Mutating an antibody against a biotin carboxyl carrier protein

The target is the acetyl-CoA carboxylase biotin carboxyl carrier protein subunit from Bacillales: MRIISSVSGTVNRLYVKEGQNVALNSIVAIIESMKMEIPIESNSVGKVIQLKVKIGEFVNEGDEIIELEK

The starting antibody Fv, with heavy and light chains each numbered sequentially, is: VH: QVQLVQSGAEVKKPGASVKVSCKASGYDIEFEGINWVRQATGQGLEWMGGMVPVADLEGYAQKFQGRVTMTTNTAISTAYMELSSLRSEDTAVYYCVRQRRVNAGGRLSSFFDPWGQGTLVTVSS VL: QSVLTQPPSASGTPGQRVTISCSGSSSNIGSNFVSWYQQLPGTAPKLLIYSNNKRPSGVPDRFSGSKSGTSASLAIGGLQSEDEADYYCAAAGGSGTPYAVFGGGTRLTVL

Folding the sequences together gives this model.
């Protein structure tokens, strides 16, 4: 399962790390877009396999930011 | 389902330190973290500080900067608040609280739920 | 001194509607969501309203919240004797960094 950014912007926060379990709709990241902090929710229950981004990195809308094991 | 259970009441002398524990169940404190709020008898709620271990975030109210230390042992789901150089005005009930974060119409909303049962710390000679 | 200003007391009779104000600034209420807490005598605070106007499960719909600019309001309709408690507003940080401020509290008396 892939969690994608809903907006283009800069990764401001990551609330998960590799090996952690996340619940559906939990806030996993904050993307700063045009001075607004946009929360990114998990779309599923799962274990974080990989963080695809780092804090401070720019992402485009649709970019994968977190990969979950199903 | 989510519970926060705190250590028992303490009596301390001025100048001592106190360490209050808070055991969490039903959620992962590394992911969501914990905050501390105190309330002196007959007084209002006063936020002391909080932390989100996974993000290496911590914040303290300016009033407590330098006297308060907040730590966690995530392996046993327990958070700690230590307050040093105690004075009589530190007599209060100390609460640990879970900080929730939700998406509210595309923006981050934070609030406290649930609260621990509270730990009375009395500072007297 | 509390950062958010609430009236120190409020009162009503059973069945009435009571409102409790909470006044802040652009740096707290203006920039962040407001939550409200009920504290019954001798107990820990309990979440009553979050995200300005949302009720958690188990909170009756006679409790409602609103926010306008740098102020917030809690309304309690159909006042009941068990509503006699202290009520606190709060604003918590929007950047994910732990930060919060509370109002001074309002003691509600049901006459």
């Amino acid at each position: 399962m892939r969690i994608i950014s809903s907006v283009s912007g800069t990764v401001n926060r990551l609330y998960v790390k590799e090996g952690q379990n996340v619940a559906l709709n939990s806030i996993v990241a904050i993307i700063e877009s045009m001075k607004m902090e946009i929360p990114i929710e998990s779309n599923s229950v799962g274990k974080v396999i990989q963080l695809k981004v780092k804090i401070g990195e720019f992402v485009n809308e649709g970019d994968e930011i977190i990969e979950l094991e199903k | 389902q989510v519970q926060l259970v705190q250590s028992g009441a303490e009596v301390k002398k001025p100048g001592a330190s106190v360490k209050v524990s808070c055991k969490a169940s039903g959620y992962d404190i590394e992911f969501e973290g914990i905050n501390w709020v105190r309330q002196a008898t007959g007084q209002g709620l006063e936020w002391m500080g909080g932390m989100v271990p996974v993000a290496d975030l911590e914040g303290y109210a300016q009033k407590f900067q330098g006297r308060v230390t907040m730590t966690t042992n995530t392996a046993i789901s327990t958070a700690y608040m230590e307050l040093s150089s105690l004075r009589s005005e530190d007599t209060a009930v100390y609460y640990c609280v879970r900080q929730r974060r939700v998406n509210a119409g595309g923006r981050l909303s934070s609030f406290f739920d649930p609260w621990g049962q509270g730990t009375l710390v009395t500072v007297s000679s | 001194q509390s950062v958010l200003t609430q009236p120190p007391s409020a009162s009503g009779t059973p069945g009435q509607r009571v409102t409790i104000s909470c006044s802040g600034s652009s740096s707290n209420i203006g920039s962040n969501f407001v939550s409200w807490y009920q504290q019954l005598p001798g107990t820990a605070p309990k979440l009553l309203i979050y995200s300005n106007n949302k009720r958690p499960s188990g909170v009756p719909d006679r409790f409602s919240g609103s926010k306008s600019g740098t102020s917030a309001s809690l309304a309690i309709g159909g006042l009941q004797s068990e509503d006699e408690a202290d009520y606190y507003c709060a604003a918590a940080g929007g950047s994910g960094t732990p930060y919060a401020v509370f109002g001074g509290g309002t003691r509600l008396t049901v006459l």

All structures and outcomes here come from computed predictions, and no affinity has been measured.

In CDR-L3, light G96 grazes target R13 and Y15, and light T97 hydrogen-bonds to that arginine. What does light G96S+T97D do to the starting design? Predicted affinity increases, and this candidate becomes the running best. Light D97 forms a salt bridge with target R13 and a hydrogen bond to Y15, while light S96 makes no lasting contact and heavy F31 loses its packing. Pairing a carboxylate with the arginine is a plausible explanation, though neither mutation is tested alone.

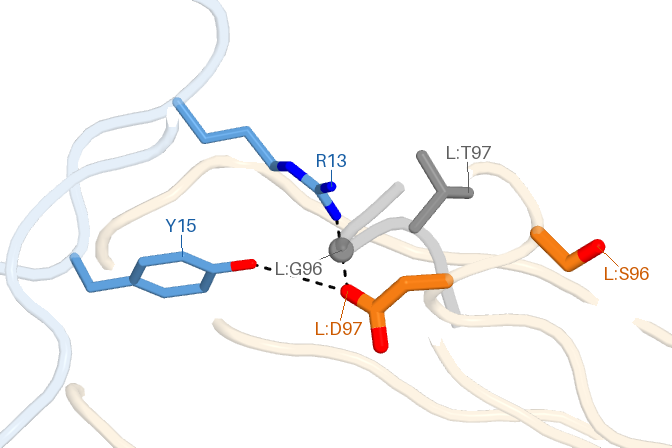
Light G96S+T97D near target R13 and Y15, with the old binder overlaid on the new pose, old side chains gray, new ones orange and target residues blue. Each close-up shows one of several predicted models, with close polar atoms joined by dashes; some don't hold up in repeat predictions, and the text doesn't count them.

In CDR-H3, heavy R101 rests against target Y15 and heavy L108 against target I30. How does heavy R101H+L108F fare? It is strongly disfavored by the calculation. The histidine still meets target Y15, and the phenylalanine reaches Y15, I27 and I30, but light D97 loses its salt bridge and its hydrogen bond to Y15. The bulky ring may disturb the neighboring polar contacts, although the histidine could share the blame.

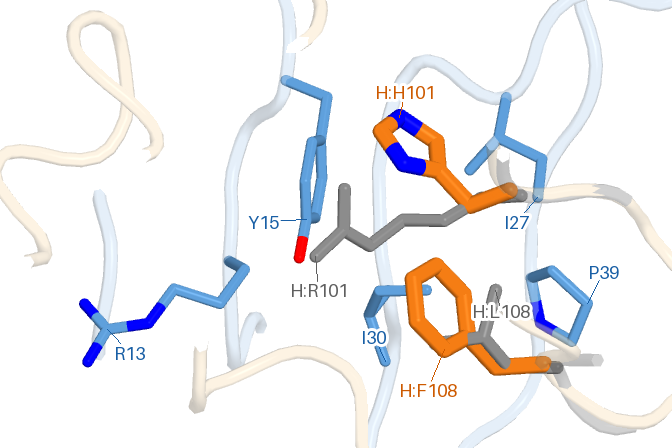
Heavy R101H+L108F with target R13, Y15, I27, I30 and P39.

Heavy F112, late in CDR-H3, has no persistent contact with the target. Does heavy F112L matter? It is predicted to be harmless but no improvement, so the running best stands. The leucine also stays clear of the target, and one hydrophobic side chain apparently serves about as well as the other.

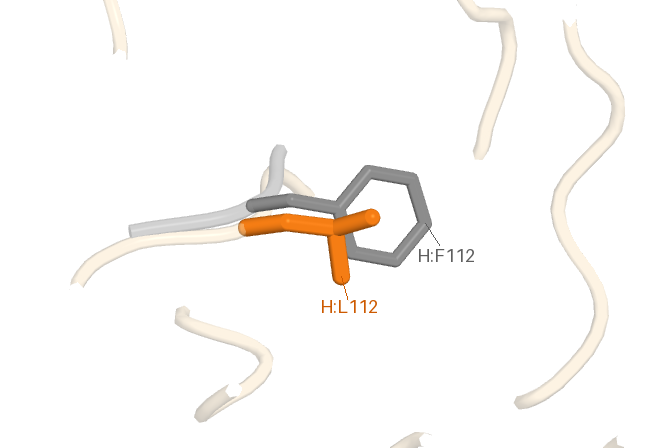
Heavy F112L, with no target residue near enough to draw.

Heavy E30 in CDR-H1 forms a salt bridge with target K17, and heavy L57 in CDR-H2 lies against target R13. What if both are shortened, as heavy E30D+L57A? Computed binding goes down sharply. The aspartate keeps the bridge and the alanine still touches the arginine, but light D97 loses its own bridge to target R13. Leucine may help hold that long side chain in place, though the pair cannot prove it.

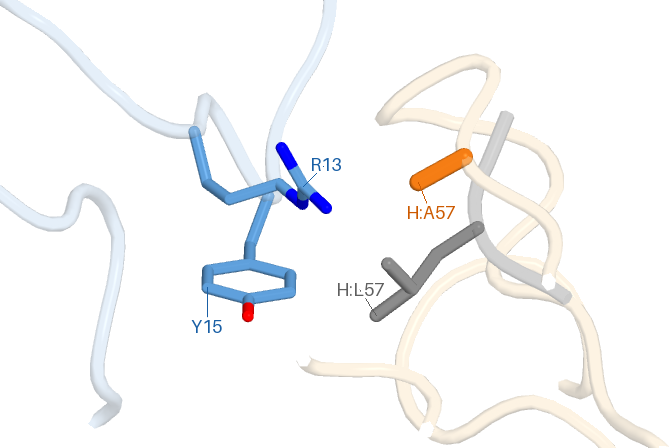
Heavy L57A beside target R13 and Y15.

Heavy V54 in CDR-H2 covers target Y15, V16 and K17, while heavy N103 in CDR-H3 sits against target P39 and E41 and hydrogen-bonds to the glutamate. Where does heavy V54G+N103S land? It is inferior to the running best by the score. Both smaller residues only skim the target, and the hydrogen bond disappears. Heavy F31 and L57 gain some packing, evidently too little to make up for lost reach at two sites.

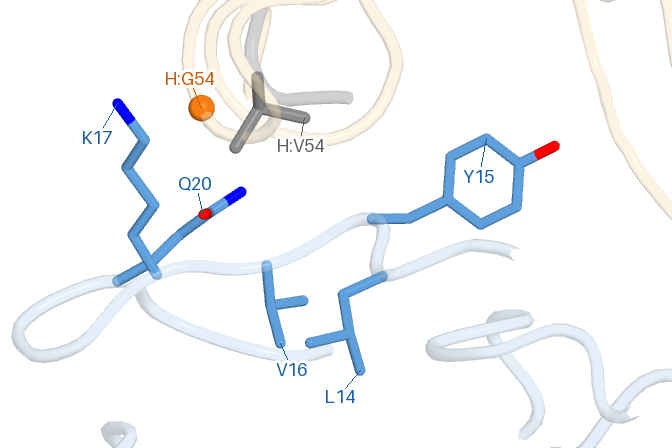
Heavy V54G with target L14, Y15, V16, K17 and Q20.

Heavy V102 in CDR-H3 just brushes target I27. What comes of adding one carbon with heavy V102I? The mutation is predicted to be harmful. Isoleucine gets no better hold on target I27, and the salt bridge from light D97 to target R13 is lost. The extra bulk may shift the loop without burying any useful surface.

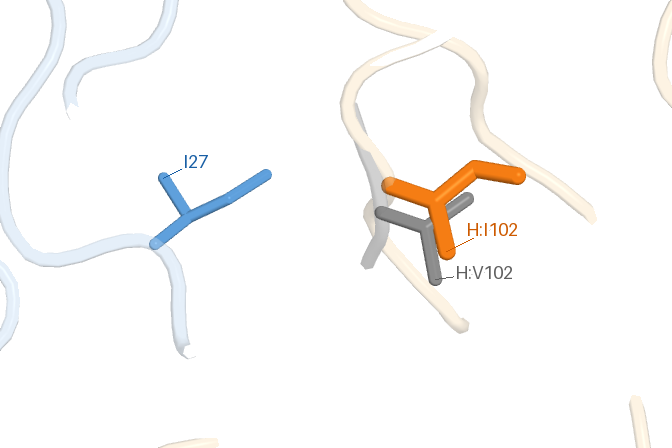
Heavy V102I next to target I27.

Heavy L108 makes a nonpolar contact with target I30. What is the effect of heavy L108Y alone? Predicted affinity decreases greatly. Tyrosine retains that contact, but light D97 again loses its salt bridge. Both candidates with an aromatic ring here fare badly, which suggests that the site suits a smaller, aliphatic side chain.

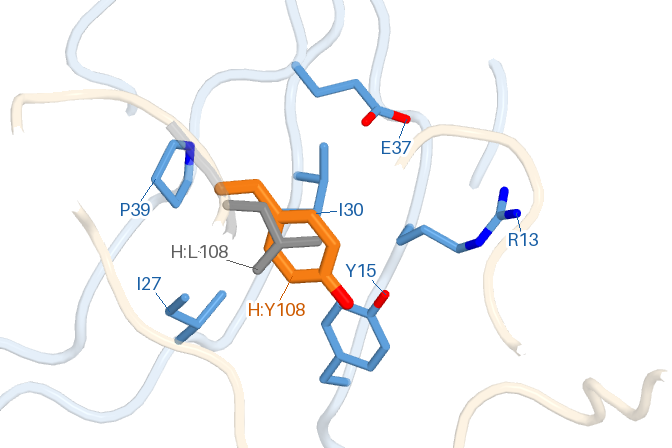
Heavy L108Y among target R13, Y15, I27, I30, E37 and P39.

Heavy E30 pairs with target K17, and heavy R107 in CDR-H3 lightly touches target M36, E37 and P39. How does the antibody respond to heavy E30S+R107S? The candidate is far inferior by the score. Its placement on the target is too uncertain for contacts to be read. Removing two charges that complement nearby target residues could be responsible, but that remains a guess.

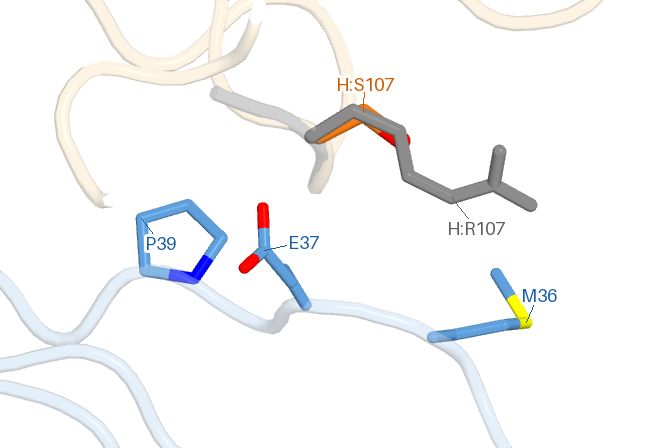
Heavy R107S near target M36, E37 and P39.

Neither heavy Q99 nor heavy S110, both in CDR-H3, stays in contact with the target. What does heavy Q99L+S110T bring? It is favored by the calculation and becomes the running best. The new residues also stay off the target, but heavy L108 now lies against target E37, joined to it by a hydrogen bond between backbones. Light S95 gains a hydrogen bond to target R13 while light D97 loses its salt bridge, so that bridge cannot explain every outcome. One or both mutations may reshape the loop from within.

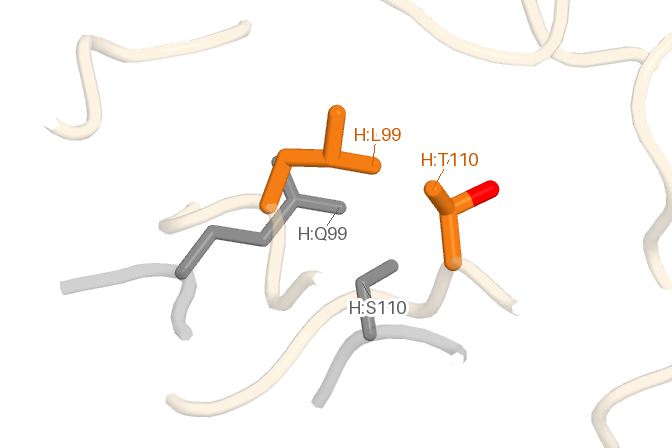
Heavy Q99L+S110T, with no target residue within drawing range.

Heavy V54 sits on target Y15, V16 and K17, and heavy L57 on target R13. What happens when both turn polar in heavy V54Q+L57Q? The pair is predicted to be very harmful. The glutamines keep most of those contacts, but heavy V52 and Q54 no longer cover target Y15, and hydrogen bonds from heavy N103 to target E41 and light S95 to target R13 vanish. Amides are costly to pull out of water, so this part of CDR-H2 probably does better with nonpolar side chains.

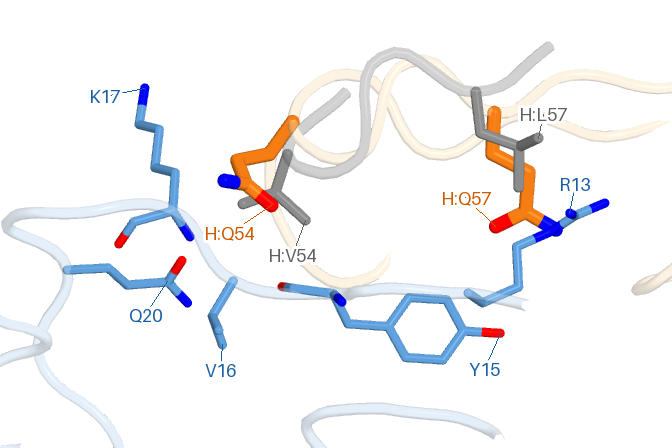
Heavy V54Q+L57Q with target R13, Y15, V16, K17 and Q20.

Heavy V102 still has only a glancing contact with target I27. How does heavy V102L, with its different branching, compare? Computed binding goes down steeply. Leucine is no more engaged than valine, and light S95 loses its hydrogen bond to target R13. The local contacts explain little, but the results for both isoleucine and leucine suggest that the loop accommodates the smaller valine best.

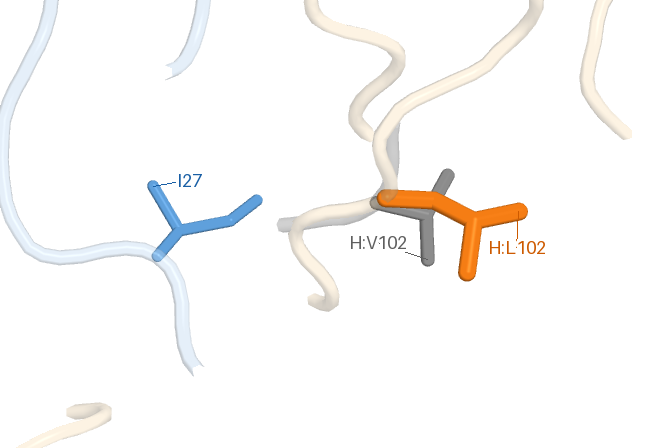
Heavy V102L beside target I27.

Light P98 in CDR-L3 makes marginal contact with target R13. What follows from light P98I? Predicted affinity increases, and the mutation joins the running best. Isoleucine itself hardly meets the arginine, but neighboring light D97 now lies against it and regains the salt bridge. Two hydrogen bonds from the loop to target R13 are given up, and the aspartate comes close to the like charge of target E37. Releasing proline's backbone constraint may let the loop present the aspartate better overall.

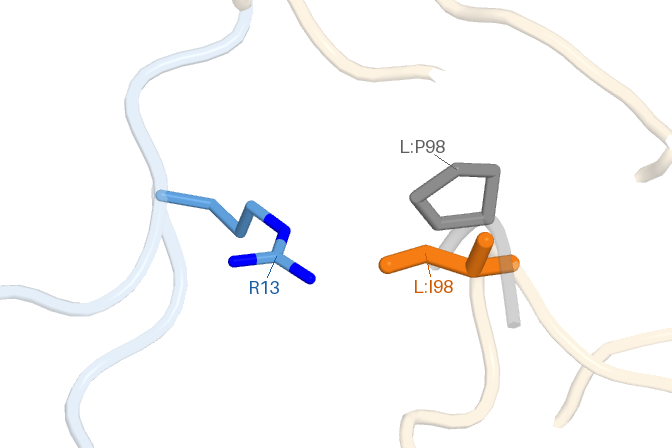
Light P98I near target R13.

Heavy V54 continues to contact target Y15, V16 and K17. Which way does heavy V54L move the prediction? Computed binding goes up, making this the running best. Leucine settles against target Q20 instead, and heavy F31 moves from Q20 onto Y15, V16 and S26, although heavy E30 loses its bridge to target K17. A longer side chain that remains nonpolar, unlike the earlier glycine and glutamine, seems to let the two heavy loops share this surface better.

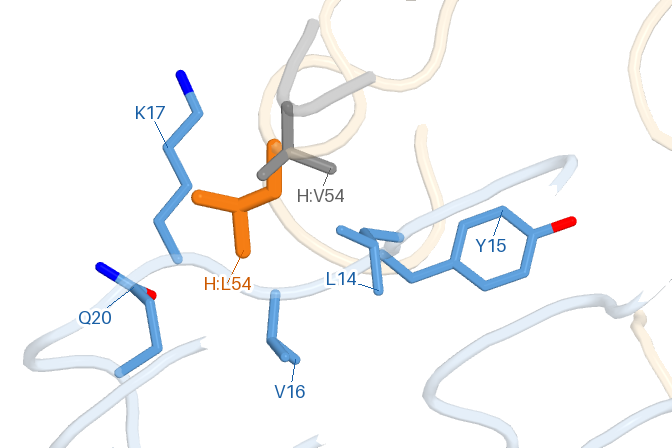
Heavy V54L with target L14, Y15, V16, K17 and Q20.

Heavy A55 in CDR-H2 leans on target Y15, and light N32 in CDR-L1 grazes target E37. What is the verdict on heavy A55S + light N32G? The calculation disfavors it by a wide margin. The serine hydrogen-bonds to the backbone of target L14, and the glycine has no lasting contact. Heavy L54 shifts from target Q20 to Y15 and V16, and target K17 trades its bridge with heavy D56 for one with heavy E30. The new hydrogen bond may pull CDR-H2 out of place, or the glycine may loosen CDR-L1.

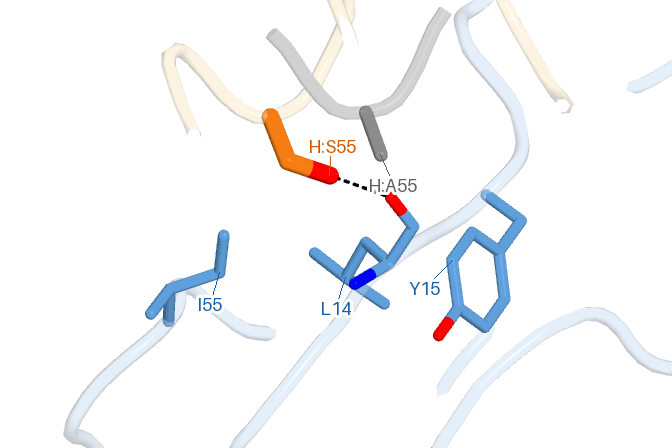
Heavy A55S with target L14, Y15 and I55.

Light S96 now hydrogen-bonds to target E37 through both its backbone and its side chain. What does the added methyl of light S96T do? Predicted affinity decreases substantially, and the running best is unchanged. Threonine keeps both bonds and adds packing against the glutamate, while heavy R107 loses contact with target M36. Crowding is possible, but these small changes do not account for so large a drop.

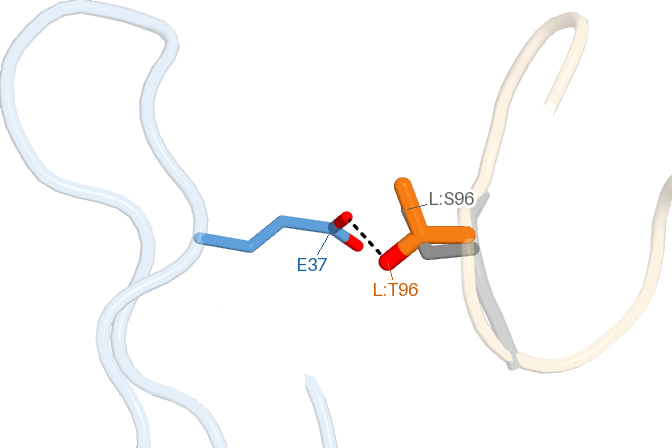
Light S96T at target E37.

The best design overall carries heavy V54L+Q99L+S110T and light G96S+T97D+P98I. It is far superior to the start by the score, and its interface is predicted with confidence.

Its sequence is: VH: QVQLVQSGAEVKKPGASVKVSCKASGYDIEFEGINWVRQATGQGLEWMGGMVPLADLEGYAQKFQGRVTMTTNTAISTAYMELSSLRSEDTAVYYCVRLRRVNAGGRLSTFFDPWGQGTLVTVSS VL: QSVLTQPPSASGTPGQRVTISCSGSSSNIGSNFVSWYQQLPGTAPKLLIYSNNKRPSGVPDRFSGSKSGTSASLAIGGLQSEDEADYYCAAAGGSSDIYAVFGGGTRLTVL

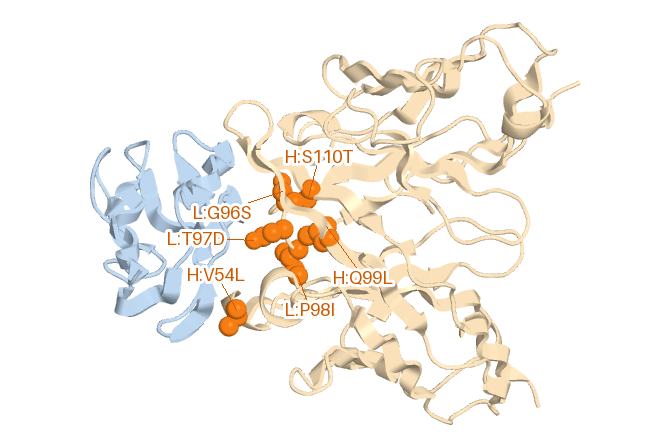
The whole final complex, with the target pale blue, the binder pale orange and side chains that differ from the start as orange spheres.

On this target, the predictions favor a binder that surrounds R13 and Y15 with both polar and nonpolar partners. An aspartate at light 97 pairs with target R13 and hydrogen-bonds to Y15, and a leucine at heavy 57 flanks the arginine. Heavy F31, A55 and R101 lie against target Y15, a leucine at heavy 54 meets target Q20, and the acidic heavy D56 pairs with target K17.

Along target M36 to E41, the predictions favor well-sized hydrogen-bonding partners: serine at light 96 and the backbone of heavy L108 for E37, and asparagine at heavy 103 for E41. Heavy R107 covers target M36, and the leucine at heavy 108 covers target I30. Residues with little or no contact also seem to count, with isoleucine favored at light 98 and the combination of heavy L99 and T110 in CDR-H3.

The calculation argues against aromatic rings at heavy 108, enlarging heavy V102 and threonine at light 96. With less certainty, since those mutations came in pairs, it also argues against shrinking heavy V54, L57 or N103, making heavy 54, 55 or 57 polar, and stripping the charges from heavy E30 and R107.